Engineer: The target is a UspA domain-containing protein from Selenomonadaceae.

Target sequence: MMSAIKKILVPVDGSVGGCKAVDEALFIAEKCDAELDFVYVASNINKDIPSHIVFDRIWEKLSDERKARKHVKSGHIAKSILEVADEQGSDMIVMGSRGLGLLKGVLIGSVSQKVIEEAKIPVMVVK

Starting minibinder sequence: NSEREVAEKEARRRVRKWYREKAKREGVSEEEVKRRFKGMKVFGRFDKDGKVQVLLDVPGSVPNLDIFDLFMKNNAKLIRNLN

Co-folded model of the target and the binder:
């Protein structure tokens, strides 16, 4: 509790896996009385769910909007996630896992793999 | 691969140490703590700075707050919560 989590970074994209990560992060934030930073990274590849739709769905679930913040970035997804984590002083990252990469026989997405590899703080990948 | 094996042994050592410390903090047996994490797989690798990184594959049955404490105290990565 004394080294309790105070700030959780949550990358979001509107996918099913991302929604599970949001649900997990919400539970954790409530139990730890932690603040949440949601980060959406716009991609130039394929049509993304618009950021405002993703955030609206999340905000419907919040019990206390004052403890949550929105971040919209563009560019390299993993790099953007890590930059926001540093800027906000995040204590951990909670993110979804979808995709094709393997790490020690555990199937995770390529973004998740890169965040795990480069992050200097704990990373929880929710499946 | 002996390098991978070395990292995994160190990762497992840190997790075992954490089990003992958690049991002491909560006033429960080490077996109780270990049972909460039944099915968890512990991997290890060296990062680019040559330090051991703890990687955990955690079943969905493990309580979330216990996962957090483990992760924070070990700077761990990766959870797999299967439903």
């Amino acid at each position: 509790m004394m080294s309790a989590i105070k700030k959780i970074l949550v990358p979001v994209d509107g996918s099913v896996g991302g929604c599970k990560a949001v649900d997990e992060a919400l539970f954790i934030a409530e139990k730890c009385d932690a603040e949440l930073d949601f980060v959406y990274v716009a991609s130039n590849i394929n049509k993304d769910i618009p950021s405002h739709i993703v955030f609206d769905r999340i905000w419907e679930k919040l019990s206390d909007e004052r403890k949550a913040r929105k971040h919209v970035k563009s560019g390299h997804i993993a790099k953007s996630i890590l930059e926001v984590a540093d800027e906000q002083g995040s204590d951990m990252i909670v993110m979804g896992s979808r995709g094709l990469g393997l790490l020690k026989g555990v199937l995770i997405g390529s973004v998740s793999q890169k965040v795990i590899e480069e992050a200097k703080i704990p990373v929880m990948v929710v499946k | 691969n002996s390098e991978r094996e070395v990292a995994e042994k160190e990762a497992r050592r840190r997790v075992r140490k954490w089990y003992r410390e958690k049991a002491k903090r909560e006033g429960v047996s080490e077996e109780e703590v270990k049972r909460r994490f039944k099915g968890m797989k512990v991997f290890g690798r060296f990062d680019k700075d040559g330090k051991v990184q703890v990687l955990l594959d955690v079943p969905g049955s493990v309580p979330n707050l216990d996962i957090f404490d483990l992760f924070m105290k070990n700077n761990a990565k990766l959870i797999r919560n299967l439903n």

Analyst: Every structure and outcome here is computed, and none is measured.

Engineer: How do the binder substitutions p.Leu55Val, p.Leu78Arg and p.Arg80Glu together change binding?

Analyst: They erode predicted binding, so the starting design remains the current lead. Binder Leu78 lies against target Val106, Ile116 and Val125, and its backbone pairs with target Val123. A charged arginine plausibly suits that greasy patch poorly, but the variant has no reliable placement, and no substitution can be blamed alone.

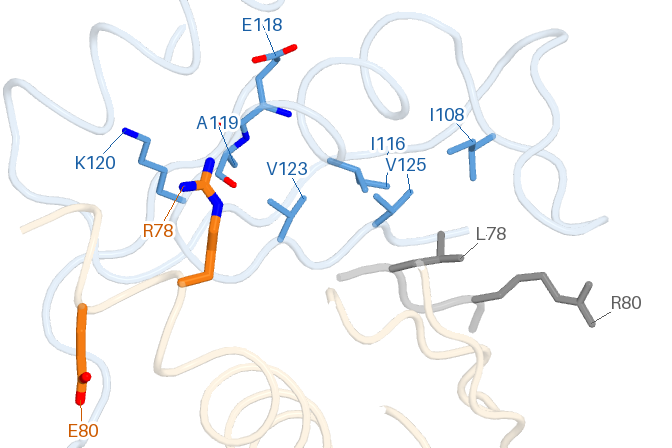
Substitutions p.Leu78Arg and p.Arg80Glu overlaid on the earlier pose near target Ile116, Val123 and Val125, with old side chains gray, new ones orange and target residues blue. Here and below, any dashes link polar atoms that lie close in one sampled model; the discussion ignores those that don't recur across predictions.

Engineer: Do p.Lys77Met, p.Leu78Met and p.Ile79Lys give stronger binding than the current lead?

Analyst: No, predicted binding weakens. In this binder strand, Lys77 hydrogen-bonds to the backbone of target Ile116 and Ala119, while Ile79 rests on target Met124. Methionine cannot make lysine's side-chain bonds, and Lys79 brings charge to a nonpolar contact. Either could matter, but the new arrangement is too uncertain to tell.

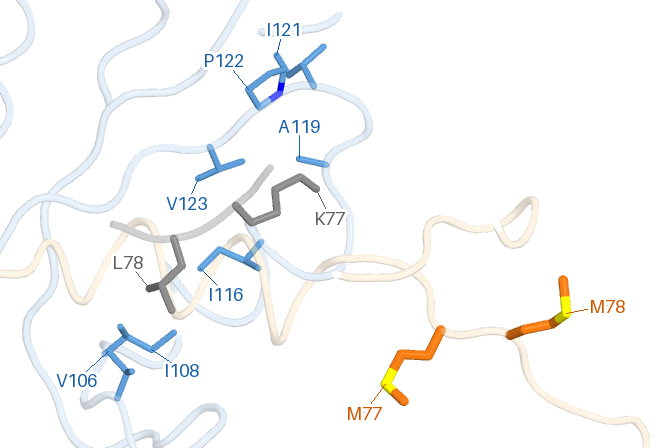
Substitutions p.Lys77Met and p.Leu78Met overlaid on the earlier pose near target Ile116, Ala119 and Val123.

Engineer: What does p.Phe68Ile do to the interaction?

Analyst: Nothing notable; the modelled interaction holds, and the lead stays. Phe68, in the binder's third helix, touches target Ile5, Ile28, Met92 and Met124. The smaller isoleucine keeps only Ile28. New contacts from binder Met72 to target Ser3 and binder Asn81 to target Lys127 may compensate.

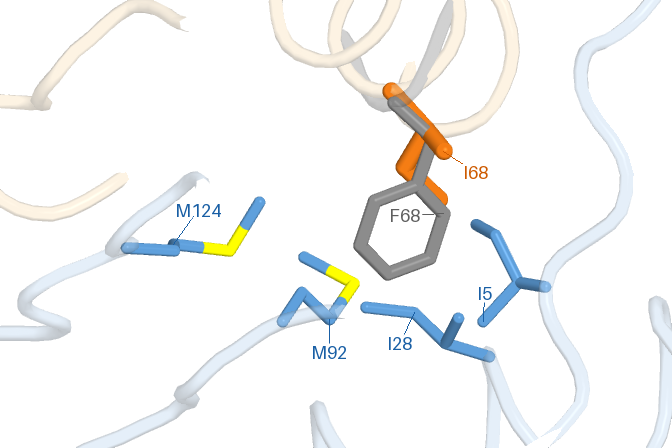
Substitution p.Phe68Ile with target Ile5, Ile28, Met92 and Met124.

Engineer: Would p.Asn83Asp be expected to raise or lower binding?

Analyst: Neither; it would likely leave binding unchanged, and it is not kept. The binder's last residue goes from grazing target Lys20 and Lys127 to forming a salt bridge with Lys20. A charge pair at a chain end may gain little over contact with water.

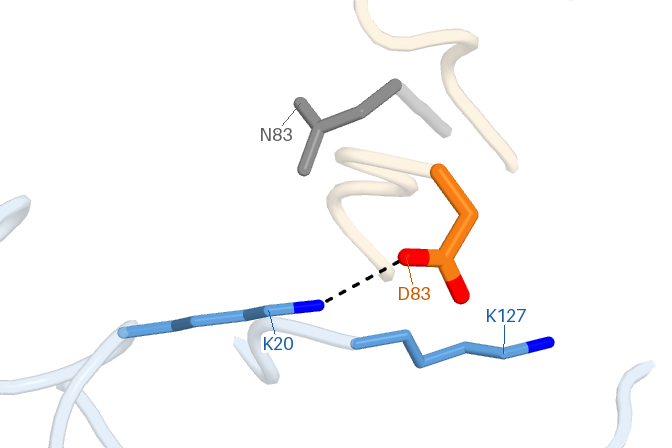
Substitution p.Asn83Asp with target Lys20 and Lys127.

Engineer: How does p.Phe71Met alter the interaction?

Analyst: The predicted interaction is greatly enhanced, and this variant becomes the current lead. Phe71, in the binder's third helix, meets target Pro122, Val123 and Met124. Methionine keeps these and also reaches target Met92, suggesting that a flexible chain fits this hydrophobic surface better than a rigid ring. Binder Leu65 also gains contact with target Phe27.

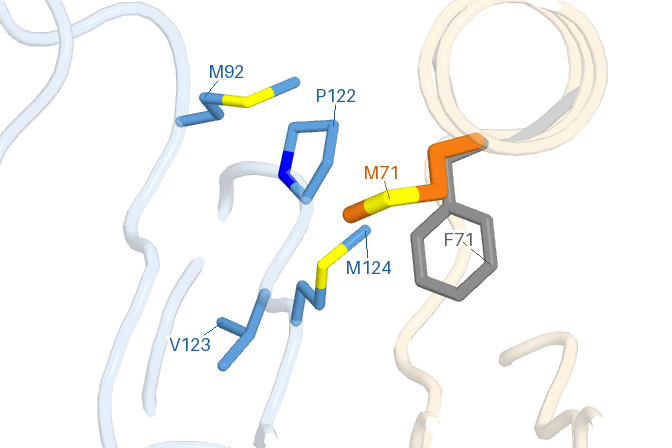
Substitution p.Phe71Met with target Met92, Pro122, Val123 and Met124.

Engineer: With Met71 in place, explain briefly how p.Leu82Glu changes binding.

Analyst: It sharply erodes predicted binding. Leu82, in the binder's tail, nestles against target Lys20, Glu24 and Val126 and makes a backbone hydrogen bond with target Lys127. Glutamate keeps only Lys20, adding a salt bridge there. That apparently cannot replace the nonpolar packing and backbone pairing.

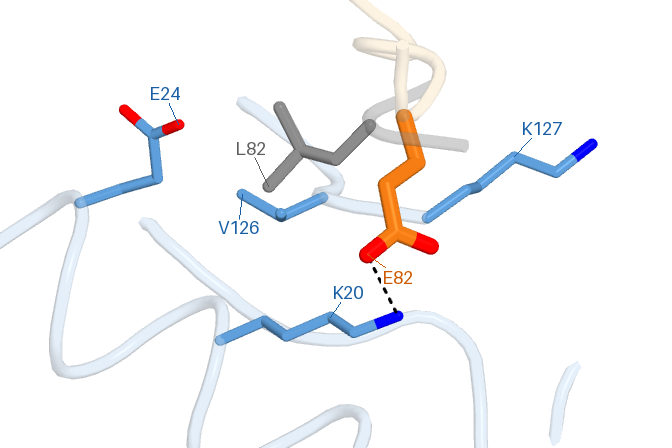
Substitution p.Leu82Glu with target Lys20, Glu24, Val126 and Lys127.

Engineer: Does p.Ala76Leu bring about stronger binding?

Analyst: No, computed binding weakens greatly. Either residue at this binder strand position bonds to target Val123 through the backbone, and leucine adds no contact of its own. Despite gains elsewhere, binder Phe68 loses target Met92 and binder Met71 loses target Val123, so the bulk may unsettle the neighbouring helix.

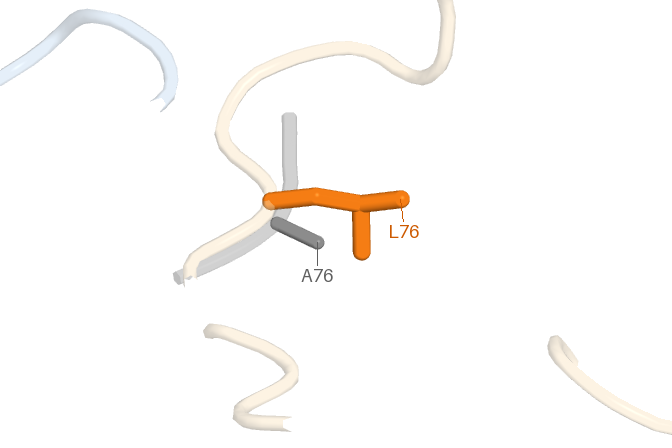
Substitution p.Ala76Leu, with no target residue near enough to be drawn.

Engineer: Say what p.Asn64Trp, p.Lys77Ala and p.Ile79Trp together do to the interaction.

Analyst: They loosen the modelled interaction considerably. Both tryptophans touch more of the target, Trp64 adding Ile28 and Lys31, and Trp79 adding Leu103, Ile116 and Val125. However, binder Asn64's hydrogen bond to target Glu24 disappears, as do binder Lys77's bonds to the target backbone. Broader contact need not mean better fit, though the individual effects cannot be separated.

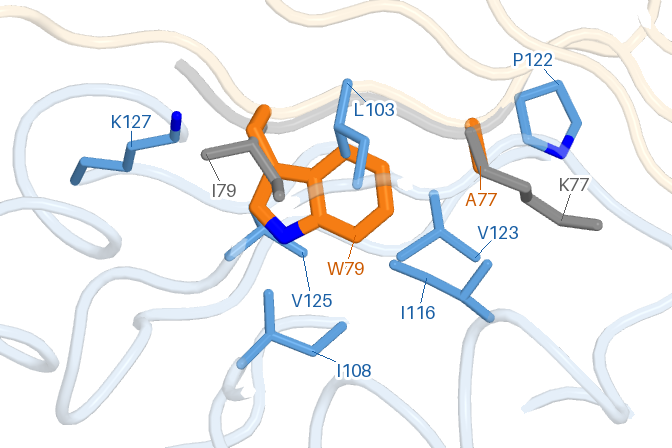
Substitutions p.Ile79Trp and p.Lys77Ala with target Leu103, Ile108, Ile116 and Val125.

Engineer: Relative to the current lead, would p.Ala76Tyr raise or lower binding?

Analyst: It is expected to lower it, by a lot. Tyrosine only brushes target Pro122 and Val123, and alanine's backbone bond to Val123 is gone. As with leucine here, binder Phe68 loses target Met92, which suggests that position 76 has little room for a large side chain.

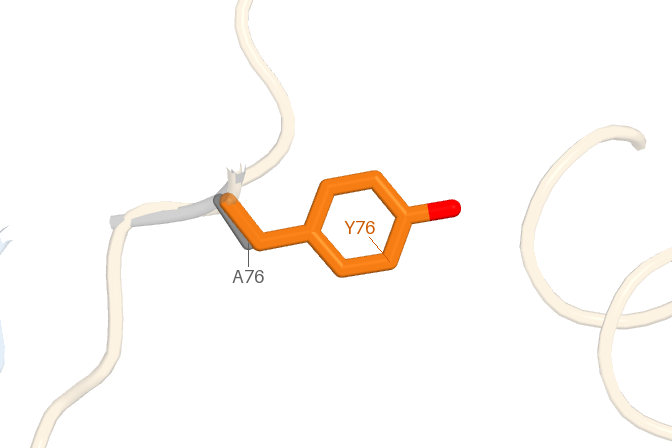
Substitution p.Ala76Tyr, with no target residue within drawing range.

Engineer: How do p.Leu55Tyr, p.Lys77Met and p.Arg80Val alter the interaction?

Analyst: The predicted interaction is greatly diminished. Binder Tyr55 settles against target Ile116, but Met77 lacks lysine's hydrogen bonds to the backbone of target Ile116 and Ala119. Binder Val80 preserves the strand pairing while giving up arginine's salt bridge with target Glu24. These polar losses are plausible causes, though neither is isolated.

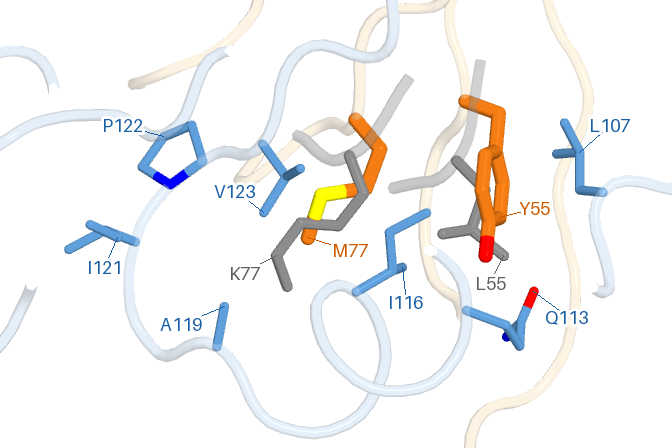
Substitutions p.Lys77Met and p.Leu55Tyr with target Ile116, Ala119, Pro122 and Val123.

Engineer: How does p.Gln53Leu change binding?

Analyst: It erodes computed binding severely. Gln53, in the binder's second strand, only skims target Ile116 and Glu117, and leucine makes no lasting contact. Binder Leu65, Phe68 and Lys77 lose packing against target Phe27, Met92 and Ala119, respectively. The effect may be indirect, since the local contacts do not explain its size.

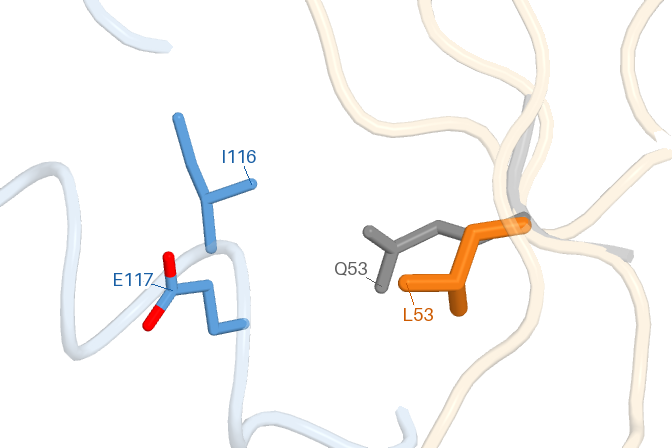
Substitution p.Gln53Leu with target Ile116 and Glu117.

Engineer: Does p.Asn75Tyr give stronger binding than the current lead?

Analyst: No, predicted binding is much weaker. Asn75, in a binder loop, hydrogen-bonds to the backbone of target Lys120 and touches target Ile121. Tyrosine meets target Ile5 instead, and the binder shifts, losing the bonds from its Ala76 to target Val123 and its Lys77 to target Ile116. The small polar residue seems to help align the strand that follows.

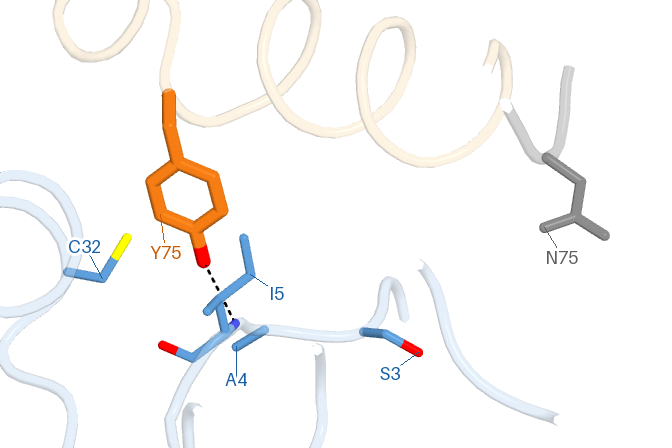
Substitution p.Asn75Tyr, with the old binder overlaid on the new pose, near target Ser3, Ala4, Ile5 and Cys32.

Engineer: What do p.Asn64Leu, p.Ile79Val and p.Asn81Asp do to the interaction?

Analyst: They tighten the modelled interaction, and all join Met71 in the current lead. Binder Leu64 trades a hydrogen bond for wider packing across target Glu24, Phe27, Ile28 and Met124. Binder Val79 keeps target Ile108 and Lys127 and adds Val106. Binder Asp81 sits more closely against target Lys127, where its negative charge may help. The credit cannot be divided among them.

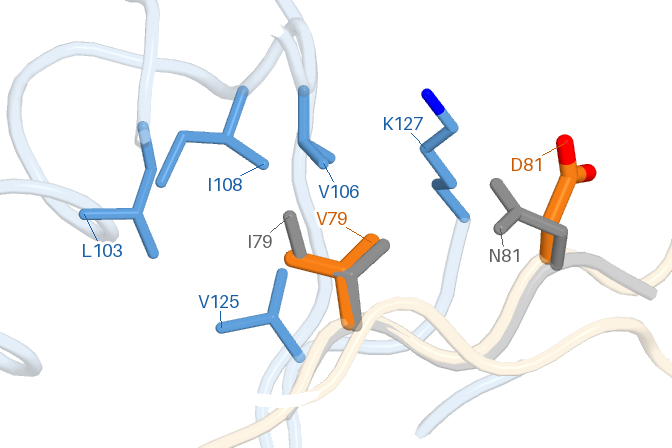
Substitutions p.Ile79Val and p.Asn81Asp with target Val106, Ile108 and Lys127.

Engineer: Would p.Leu78Ala be expected to raise or lower binding relative to that lead?

Analyst: Raise it, the predictions say, and it is carried into the current lead. Alanine gives up leucine's contact with target Met124 but retains the backbone bonds to target Val123 and Val125. Binder Met72 gains target Lys6 and binder Asn75 gains target Ile121, while some other contacts lapse. A smaller side chain may let the surfaces settle together, though the contacts offer no clear explanation.

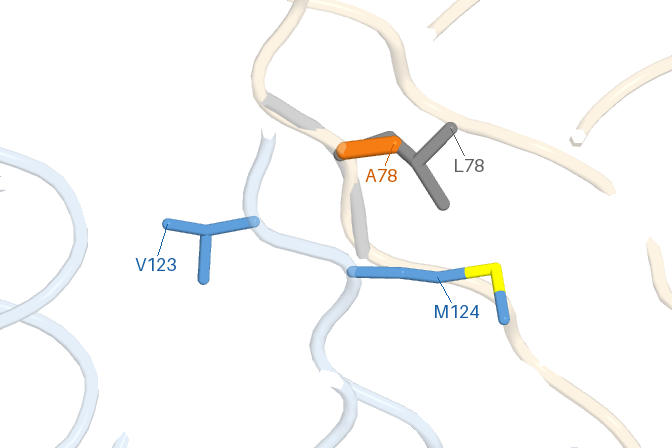
Substitution p.Leu78Ala with target Val123 and Met124.

Engineer: State how p.Leu64Phe alters the interaction.

Analyst: The computed interaction is greatly diminished, so binder Leu64 stays. Phenylalanine keeps target Ile28 and Met124 but loses Glu24 and Phe27, and binder Leu65 comes away from target Phe27 and Lys31. The ring may be too bulky for the binder and target helices to lie snugly together.

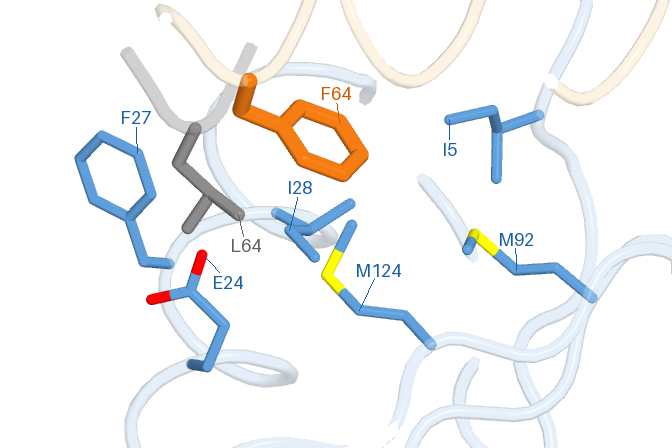
Substitution p.Leu64Phe with target Glu24, Phe27, Ile28 and Met124.

Engineer: How does p.Leu55Tyr alone change binding?

Analyst: It leaves predicted binding about as it is, and the lead is unchanged. This residue in the binder's second strand exchanges contact with target Leu103 for target Ile116, apparently an even trade. That hints that p.Lys77Met or p.Arg80Val drives the loss when combined with it, although the lead differs between those comparisons.

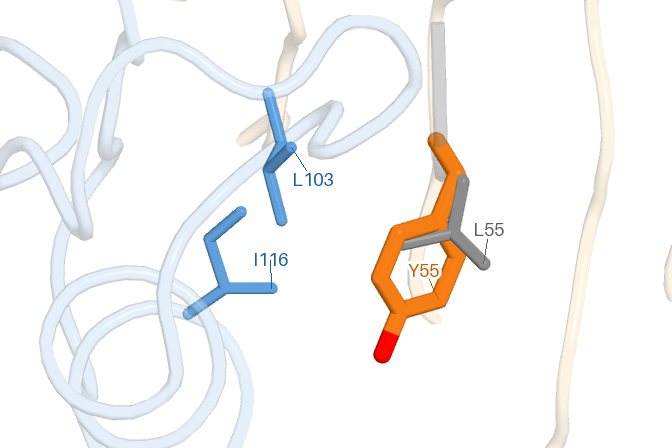
Substitution p.Leu55Tyr with target Leu103 and Ile116.

Engineer: Which variant ranks best overall?

Analyst: The one carrying p.Asn64Leu, p.Phe71Met, p.Leu78Ala, p.Ile79Val and p.Asn81Asp. Its predicted binding is far better than the starting design's, and its interface is modelled with confidence.

Final sequence: NSEREVAEKEARRRVRKWYREKAKREGVSEEEVKRRFKGMKVFGRFDKDGKVQVLLDVPGSVPLLDIFDLMMKNNAKAVRDLN

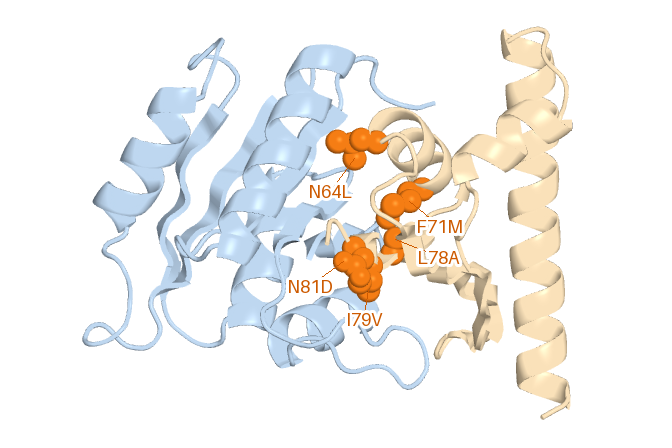
The whole final complex, with the target pale blue, the binder pale orange and side chains that differ from the start as orange spheres.

Engineer: What does this target want from a binder?

Analyst: The predictions favor a strand and tail whose backbone, at binder positions 76, 78, 80 and 82, pairs with target Val123, Val125 and Lys127. Alanine is preferred at 76 and 78, and leucine over glutamate at 82. Alongside, a binder helix covers target Phe27, Ile28, Met92 and Met124 with nonpolar side chains: leucine at 64, flexible methionine at 71, and phenylalanine at 68, where isoleucine is tolerated in the starting design.

They also favor keeping the binder's polar residues around that core: Asn75 and Lys77 for bonds to the target backbone, Arg80 for its salt bridge with target Glu24, and Gln53 for less clear reasons. The evidence for Lys77 and Arg80, as for binder Val79 and Asp81, comes only from combined substitutions. The predictions argue against bulk at 76, aromatic rings at 64 or 75, and giving up packing and backbone pairing for a salt bridge at the tail.